The target was a lysozyme from an unclassified Caudoviricetes virus.

Target sequence: MALLRLAKTESFDGRAVYVKTNPIAYNDAKHGVAKIVMPHTHALDAPKADAGKVYGLELNSEVEIQGRVGRFLKIKELQKGKQVYVTGNRAYIVL

Starting nanobody (VHH), numbered sequentially along the chain: QVQLVESGGGLVQPGRSLRLSCAASGYTISGSLVAWYRQAPGKQRELVASISSEGSTYYADSVKGRFTISRDNGKNTVYLQMNSLKPEDTAVYYCNVPDKDYWGQGTQVTVSS

Backbone model:
Amino acid sequence: MALLRLAKTESFDGRAVYVKTNPIAYNDAKHGVAKIVMPHTHALDAPKADAGKVYGLELNSEVEIQGRVGRFLKIKELQKGKQVYVTGNRAYIVL
Amino acid sequence: QVQLVESGGGLVQPGRSLRLSCAASGYTISGSLVAWYRQAPGKQRELVASISSEGSTYYADSVKGRFTISRDNGKNTVYLQMNSLKPEDTAVYYCNVPDKDYWGQGTQVTVSS
């Protein structure tokens, strides 16, 4: 889980209001067994956020990672001979 | 400027209900996965419930059957209905948009006699 930071903002009545913010944390590792930690995580047909969904990855399941393209991870198992990807966002997947 | 604001927390007796709201401003959450996490003192933050943009839901085993997540896109708000509350549910509850790493400030829920 990424470290929380407080950011100051202001309420309608002029009092300072603090909100927690986190930077998105991405996996640095390029290889290994990753665990899915967010439901609704999908294997994707391209290494981009709006890529086509190929299949769902179950919460708490493990998937082997064999590389990285930017902020996306390459899943070792090919789908019909084609590379599939998953987000590298640690809210969804952790190596 | 994006804000997620949780509300609806409080002190309640075991067996009672609370409804938490996560109201978003500066960002339209209808297309986003929204999650509720909770963190009790001395414990790691845990995922409680989530709702996808398509309306698919997930619940942690500890809350399944007691908590219901829903969204009202017309009000740009996500809710967590918490029924049959237990002392073990005592925590700060946060809403979160993981794809943007937006977090609310948290709302305290305390379940005690």
């Amino acid at each position: 889980m990424a470290l929380l930071r407080l950011a100051k903002t202001e309420s309608f009545d002029g009092r300072a209001v603090y909100v927690k913010t986190n930077p998105i944390a991405y996996n640095d590792a390029k290889h290994g067994v990753a665990k899915i930690v967010m439901p609704h995580t999908h294997a994707l047909d391209a290494p981009k956020a709006d890529a086509g969904k190929v299949y769902g990855l179950e919460l708490n399941s493990e998937v082997e990672i064999q590389g990285r393209v930017g902020r996306f991870l390459k899943i070792k198992e090919l789908q019909k001979g084609k590379q599939v990807y998953v987000t590298g966002n640690r809210a969804y997947i952790v190596l | 400027q994006v804000q997620l604001v949780e509300s609806g927390g409080g002190l309640v007796q075991p067996g009672r209900s609370l409804r938490l709201s996560c109201a978003a401003s500066g960002y339209t959450i209808s297309g986003s996965l929204v999650a509720w996490y909770r963190q009790a003192p001395g414990k790691q933050r845990e995922l409680v419930a989530s709702i996808s943009s398509e309306g698919s839901t997930y619940y942690a085993d500890s809350v399944k059957g007691r908590f219901t997540i829903s969204r009202d896109n017309g009000k740009n708000t996500v809710y967590l209905q918490m029924n049959s509350l237990k002392p073990e549910d005592t925590a700060v509850y946060y809403c979160n948009v993981p794809d943007k790493d937006y977090w609310g400030q948290g709302t305290q829920v305390t379940v005690s006699s």

All structures and binding effects here were computed rather than measured, so experiments might show something different.

## Mutant 1

The p.Ser52His and p.Thr57Ser replacements in CDR2 were together predicted to compromise affinity for the target. In the starting binder, Ser52 rested against target His40, while Thr57 only grazed it. The mutant could not be placed reliably on the target. A histidine ring may have crowded His40, but neither replacement was tested alone. The starting sequence remained the working design.

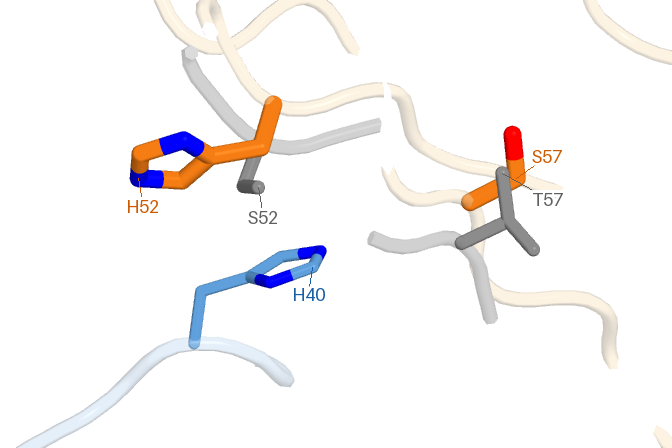
Close-up of p.Ser52His and p.Thr57Ser with target His40, showing old side chains in gray, new ones in orange and target residues in blue. These views use one predicted model apiece and draw its polar contacts as dashes; a bond that most other predictions lack is treated as absent in the text.

## Mutant 2

In this binder, p.Ser56Glu boosted predicted binding. Ser56 in CDR2 had hardly reached target His40, whereas the longer glutamate lay against it. The extra reach probably let the binder cover more of the histidine. This mutant became the working design.

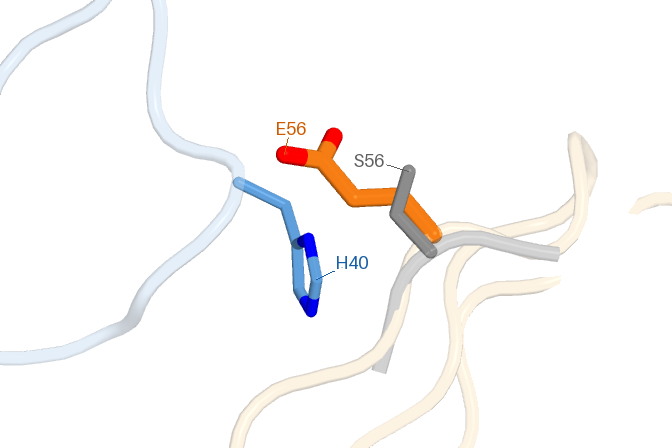
Close-up of p.Ser56Glu with target His40.

## Mutant 3

The p.Leu33Gly replacement rendered the modelled binder far less sticky toward the target. Leu33 in CDR1 had nestled against target Met38 and His40, and with glycine no dependable binding pose emerged. Removing the side chain presumably left a gap where nonpolar surfaces had met. Leu33 was kept.

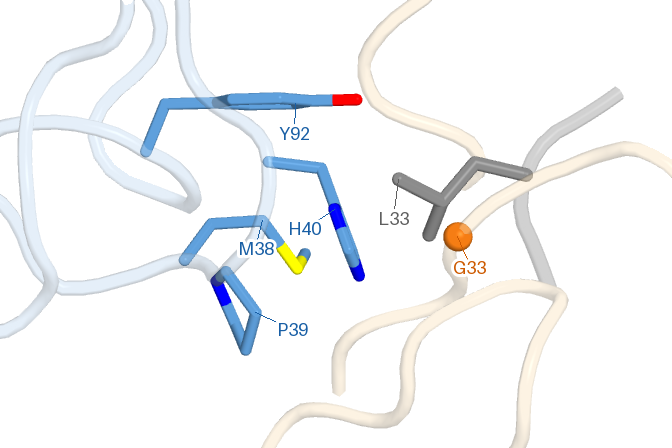
Close-up of p.Leu33Gly with target Met38, Pro39, His40 and Tyr92.

## Mutant 4

The predicted outcome of p.Leu33Tyr was a greatly destabilized complex. Leucine's fit against target Met38 and His40 again gave way to an uncertain pose. Read alongside the glycine result, this suggested a space that needed filling but could not take a broad, rigid ring. The working design was unchanged.

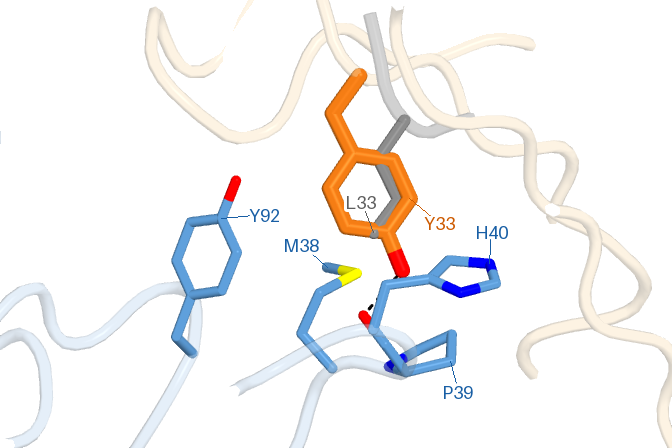
Close-up of p.Leu33Tyr with target Met38, Pro39, His40 and Tyr92.

## Mutant 5

The p.Ser50Tyr and p.Pro98Thr replacements were predicted to compromise affinity severely. In the working design, Ser50 in CDR2 hydrogen-bonded to target His40. Pro98 in CDR3 leaned on target Met38 and Tyr92, and its backbone hydrogen-bonded to target Asn89.

The mutant had no convincing pose. Tyrosine may have been too large for serine's place, or losing proline's rigid ring may have loosened CDR3. These possibilities could not be separated, and both replacements were dropped.

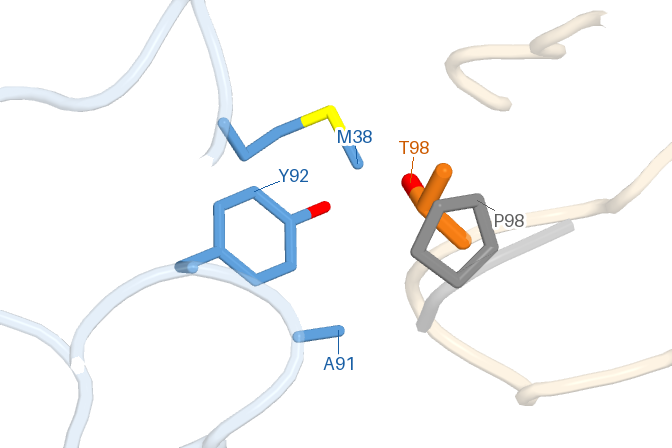
Close-up of p.Pro98Thr, laid onto the working design's pose, with target Met38, Ala91 and Tyr92.

## Mutant 6

In this binder, p.Glu54Asn reduced predicted binding. Glu54 in CDR2 had formed a salt bridge with target Lys53, but the shorter, neutral asparagine made no lasting contact with the target. Loss of that pairing of opposite charges was the likely cost, and Glu54 stayed.

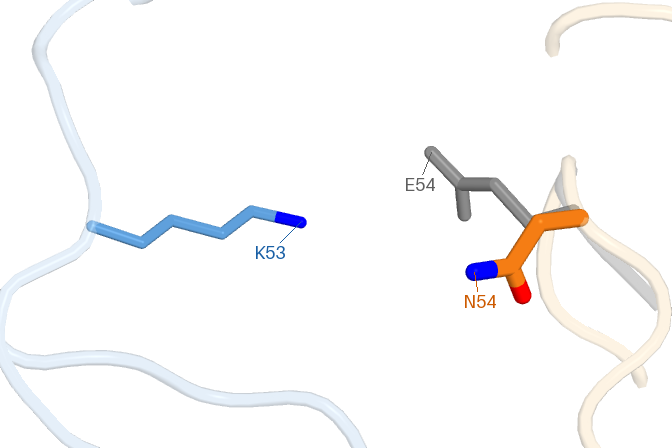
Close-up of p.Glu54Asn with target Lys53.

## Mutant 7

The p.Asp101Asn replacement rendered the modelled binder much stickier toward the target. In the working design, Asp101 in CDR3 lay against target Asn22. Asparagine kept that contact, also met target Ile24, and hydrogen-bonded to the backbone of target Pro23.

The two side chains are almost the same size, but asparagine is uncharged and its amide can donate a hydrogen bond, which a carboxylate cannot. That plausibly suited a loop offering backbone carbonyls and nonpolar side chains. The working design now carried Glu56 and Asn101.

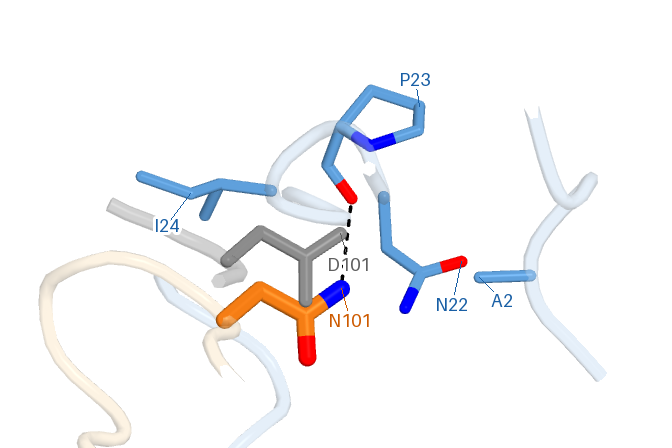
Close-up of p.Asp101Asn with target Ala2, Asn22, Pro23 and Ile24.

## Mutant 8

With p.Leu33Ile, the predicted stability of the complex was essentially unchanged. Isoleucine kept leucine's contact with target His40 but exchanged target Met38 for Tyr92. An aliphatic side chain of the same size apparently filled the space about equally well, despite its different branching. The working design retained Leu33.

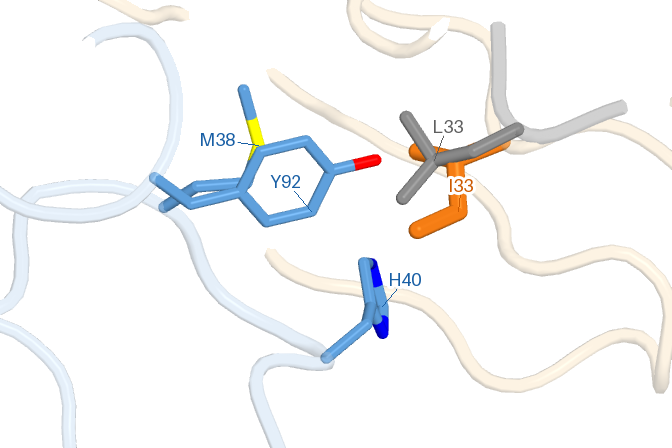
Close-up of p.Leu33Ile with target Met38, His40 and Tyr92.

## Mutant 9

The p.Glu54Leu and p.Tyr58Ala replacements in CDR2 compromised predicted affinity. Leucine lost the salt bridge to target Lys53 and found no steady partner. Tyr58 had spanned target Pro39 and Leu59, while alanine reached only Pro39.

The binder's framework residue Leu47 gained a contact with target Met38, evidently without making up the difference. Mutant 6 suggested that the missing salt bridge explained at least part of the loss. Neither replacement was kept.

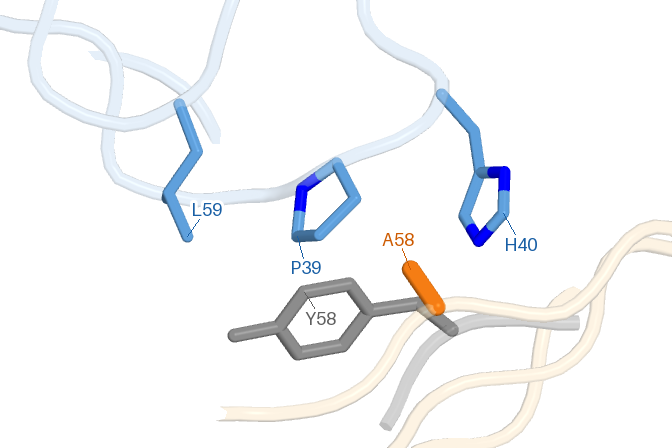
Close-up of p.Tyr58Ala with target Pro39, His40 and Leu59.

## Mutant 10

In this binder, p.Tyr58Arg did not appreciably alter predicted binding. Arginine, whose long stem can cover nonpolar surface, still lay on target Pro39 but met target His40 in place of Leu59. Binder Leu47 also picked up target Met38, and binder Glu56 hydrogen-bonded to His40. The gains and losses seemed to balance, so an aromatic ring did not appear essential here. Tyr58 remained.

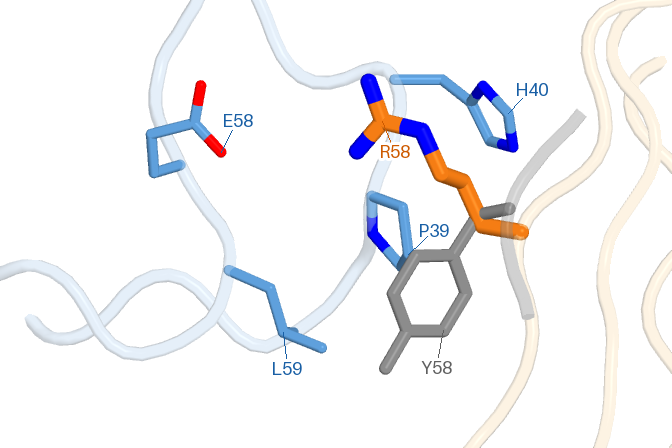
Close-up of p.Tyr58Arg with target Pro39, His40, Glu58 and Leu59.

## Mutant 11

Together, p.Asp99Asn and p.Asn101Tyr in CDR3 rendered the modelled binder far less sticky. Asn99 preserved aspartate's hydrogen bond and packing with target Tyr92. Tyr101 still touched target Asn22 and Ile24 but lacked the hydrogen bond to the Pro23 backbone, and binder Pro98 lost contact with target Met38. This pattern pointed toward the bulky tyrosine, although neither replacement was isolated. Both were discarded.

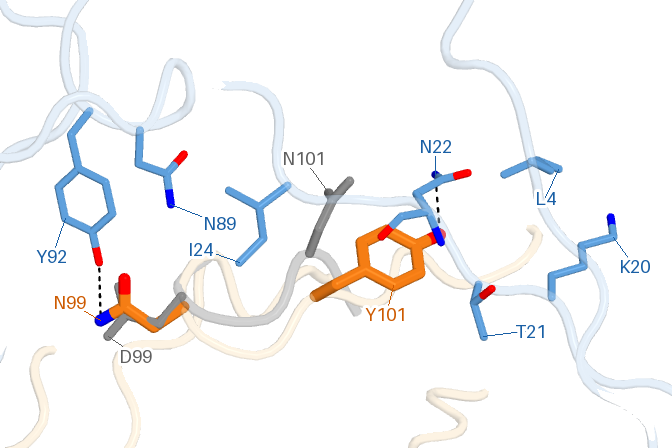
Close-up of p.Asp99Asn and p.Asn101Tyr with target Leu4, Lys20, Thr21, Asn22, Ile24, Asn89 and Tyr92.

## Mutant 12

The predicted outcome of p.Ile51Tyr and p.Ser52Asp in CDR2 was a less stable complex. Position 51 only brushed target His40 with either side chain, while Asp52 kept serine's packing on His40 and added a hydrogen bond. The contacts therefore did not explain the loss. Another negative charge near the binder's Glu54 and Glu56 may have been unfavorable, or tyrosine may have disturbed the loop. The working design stood.

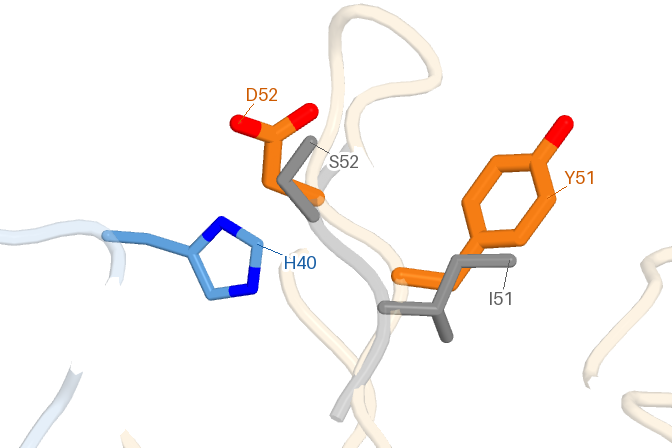
Close-up of p.Ile51Tyr and p.Ser52Asp with target His40.

## Mutant 13

The p.Ile51Asp and p.Asn101Lys replacements were predicted to compromise affinity heavily. Ile51 had scarcely met target His40, whereas Asn101 had fitted against target Asn22 and Ile24 and bonded to the Pro23 backbone. No reliable pose was found for the mutant.

Lysine may have been too long and too charged for that site. Alternatively, since position 51 usually faces a nanobody's core, aspartate may have unsettled the fold. Neither was carried forward.

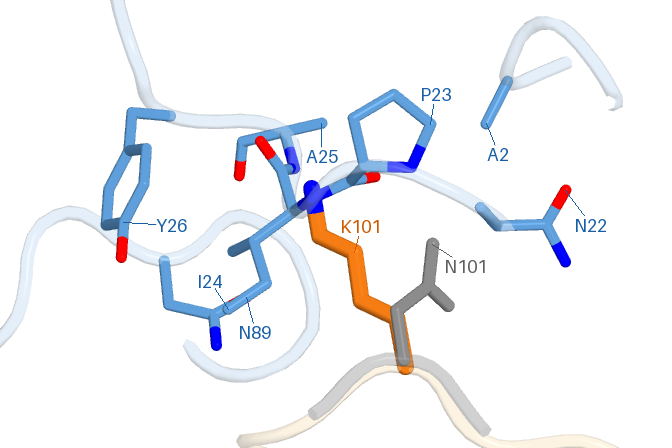
Close-up of p.Asn101Lys, laid onto the working design's pose, with target Ala2, Asn22, Pro23, Ile24, Ala25, Tyr26 and Asn89.

## Mutant 14

In this binder, p.Leu33Phe and p.Tyr58Leu sharply reduced predicted binding. Leu33 had sat against target Met38 and His40, and Tyr58 against target Pro39 and Leu59, but the mutant's placement was uncertain. Phenylalanine was the likelier cause, because tyrosine alone at position 33 had a similar effect, while position 58 had tolerated arginine. Both replacements were set aside.

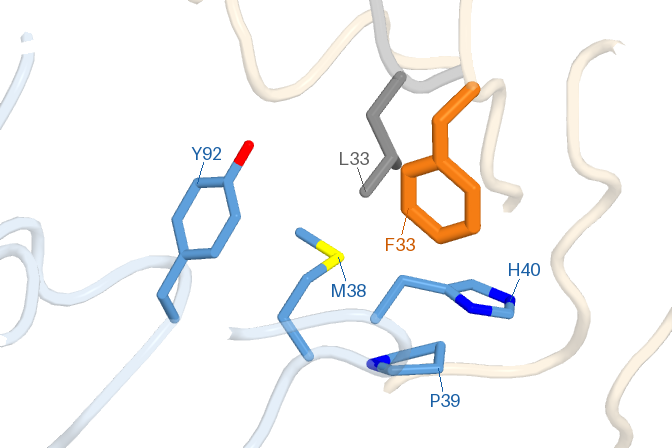
Close-up of p.Leu33Phe with target Met38, Pro39, His40 and Tyr92.

## Mutant 15

Combining p.Ser52Asp with p.Asn101Asp rendered the modelled binder much less sticky. Asp52 lay against target His40, as serine had. Asp101 still touched target Asn22 and Ile24, but it hydrogen-bonded to Asn22 instead of the Pro23 backbone. The salt bridge between binder Glu54 and target Lys53 also disappeared.

Reversing the large gain of mutant 7 probably accounted for much of the decline, though Asp52 may have contributed. The working design kept Ser52 and Asn101.

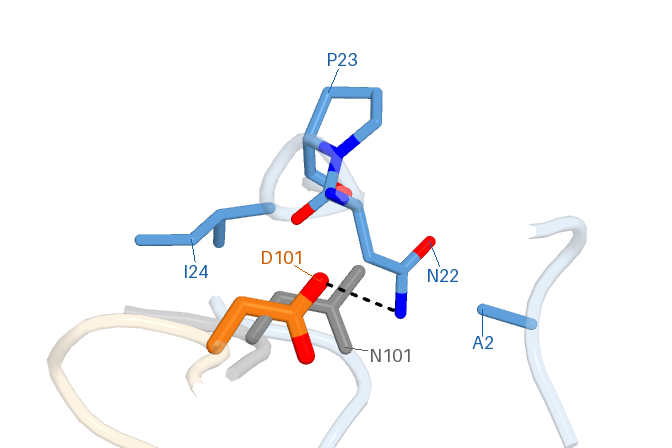
Close-up of p.Asn101Asp with target Ala2, Asn22, Pro23 and Ile24.

## Mutant 16

The predicted outcome of p.Leu33Ile and p.Asp99Trp was a more stable complex. Ile33 again touched target His40 and Tyr92, giving up Met38. Asp99 had packed against and hydrogen-bonded to Tyr92. Tryptophan lost that bond but spread across target Ala49, Thr87 and Tyr92, and made a backbone hydrogen bond to target Asn89. Meanwhile, binder Pro98 lost its own bond to Asn89, and binder Asn101 lost contact with target Ile24.

Because Ile33 alone had made little difference, the broad indole ring was the likelier source of the gain, though Trp99 was never tested alone. Both replacements entered the working design.

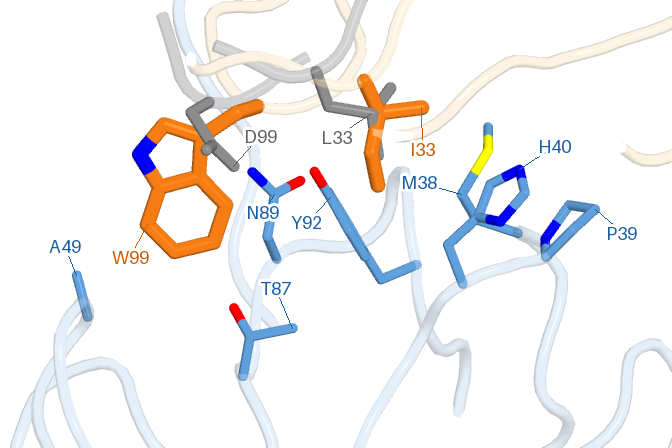
Close-up of p.Leu33Ile and p.Asp99Trp with target Met38, Pro39, His40, Ala49, Thr87, Asn89 and Tyr92.

## Mutant 17

The p.Ile33Tyr replacement was predicted to compromise affinity severely. Ile33 had fitted against target His40 and Tyr92, and with tyrosine no trustworthy pose remained. As in mutant 4, the ring seemed too large for the space. Ile33 was retained.

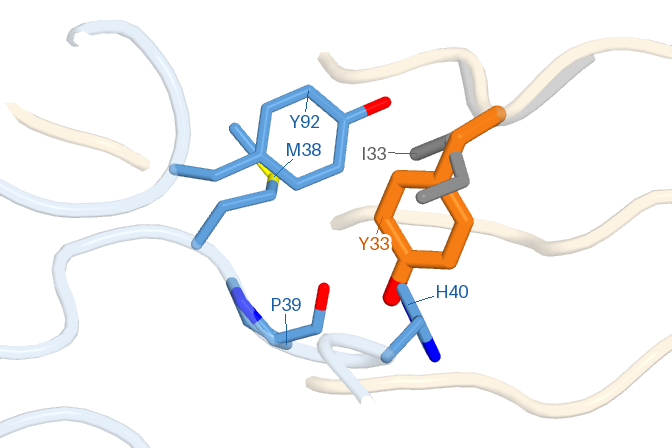
Close-up of p.Ile33Tyr, laid onto the working design's pose, with target Met38, Pro39, His40 and Tyr92.

## The final design

Mutant 16 was the best design overall, carrying p.Leu33Ile, p.Ser56Glu, p.Asp99Trp and p.Asp101Asn. It was predicted to bind far better than the starting nanobody, and its interface was modelled with confidence.

Final sequence: QVQLVESGGGLVQPGRSLRLSCAASGYTISGSIVAWYRQAPGKQRELVASISSEGETYYADSVKGRFTISRDNGKNTVYLQMNSLKPEDTAVYYCNVPWKNYWGQGTQVTVSS

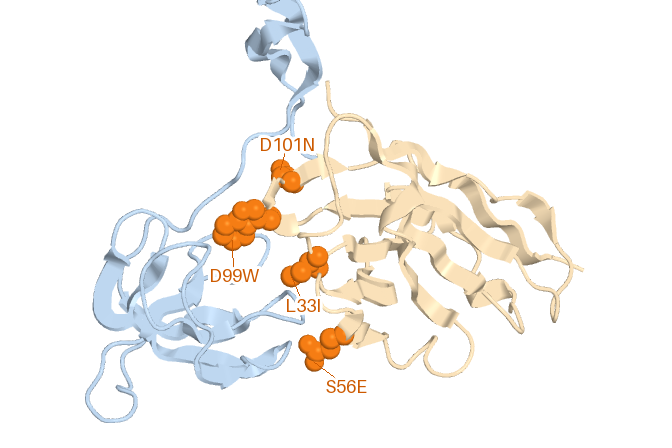
The whole final complex, with the target in pale blue, the binder in pale orange and side chains that differ from the start as orange spheres.

## What the predictions favored

Around target His40, the predictions favored a medium-sized aliphatic residue, leucine or isoleucine, at binder position 33, and a glutamate long enough to reach from position 56. Small serines remained at 50 and 52, although these were only changed in pairs with other positions. Target Lys53 called for the negative charge of binder Glu54, while target Pro39 accepted either tyrosine or arginine at binder position 58.

In CDR3, the preferred design kept Pro98 against target Met38 and Tyr92 and laid a broad tryptophan at 99 over target Ala49, Thr87 and Tyr92. The clearest single gain came from a compact, neutral asparagine at 101, hydrogen-bonded to the backbone of target Pro23.

The predictions argued against glycine or aromatic rings at binder position 33, loss of the charge at 54, and aspartate at 101. With less certainty, since the evidence came from paired replacements, they also disfavored tyrosine or lysine at 101 and bulky or charged replacements at 50 to 52.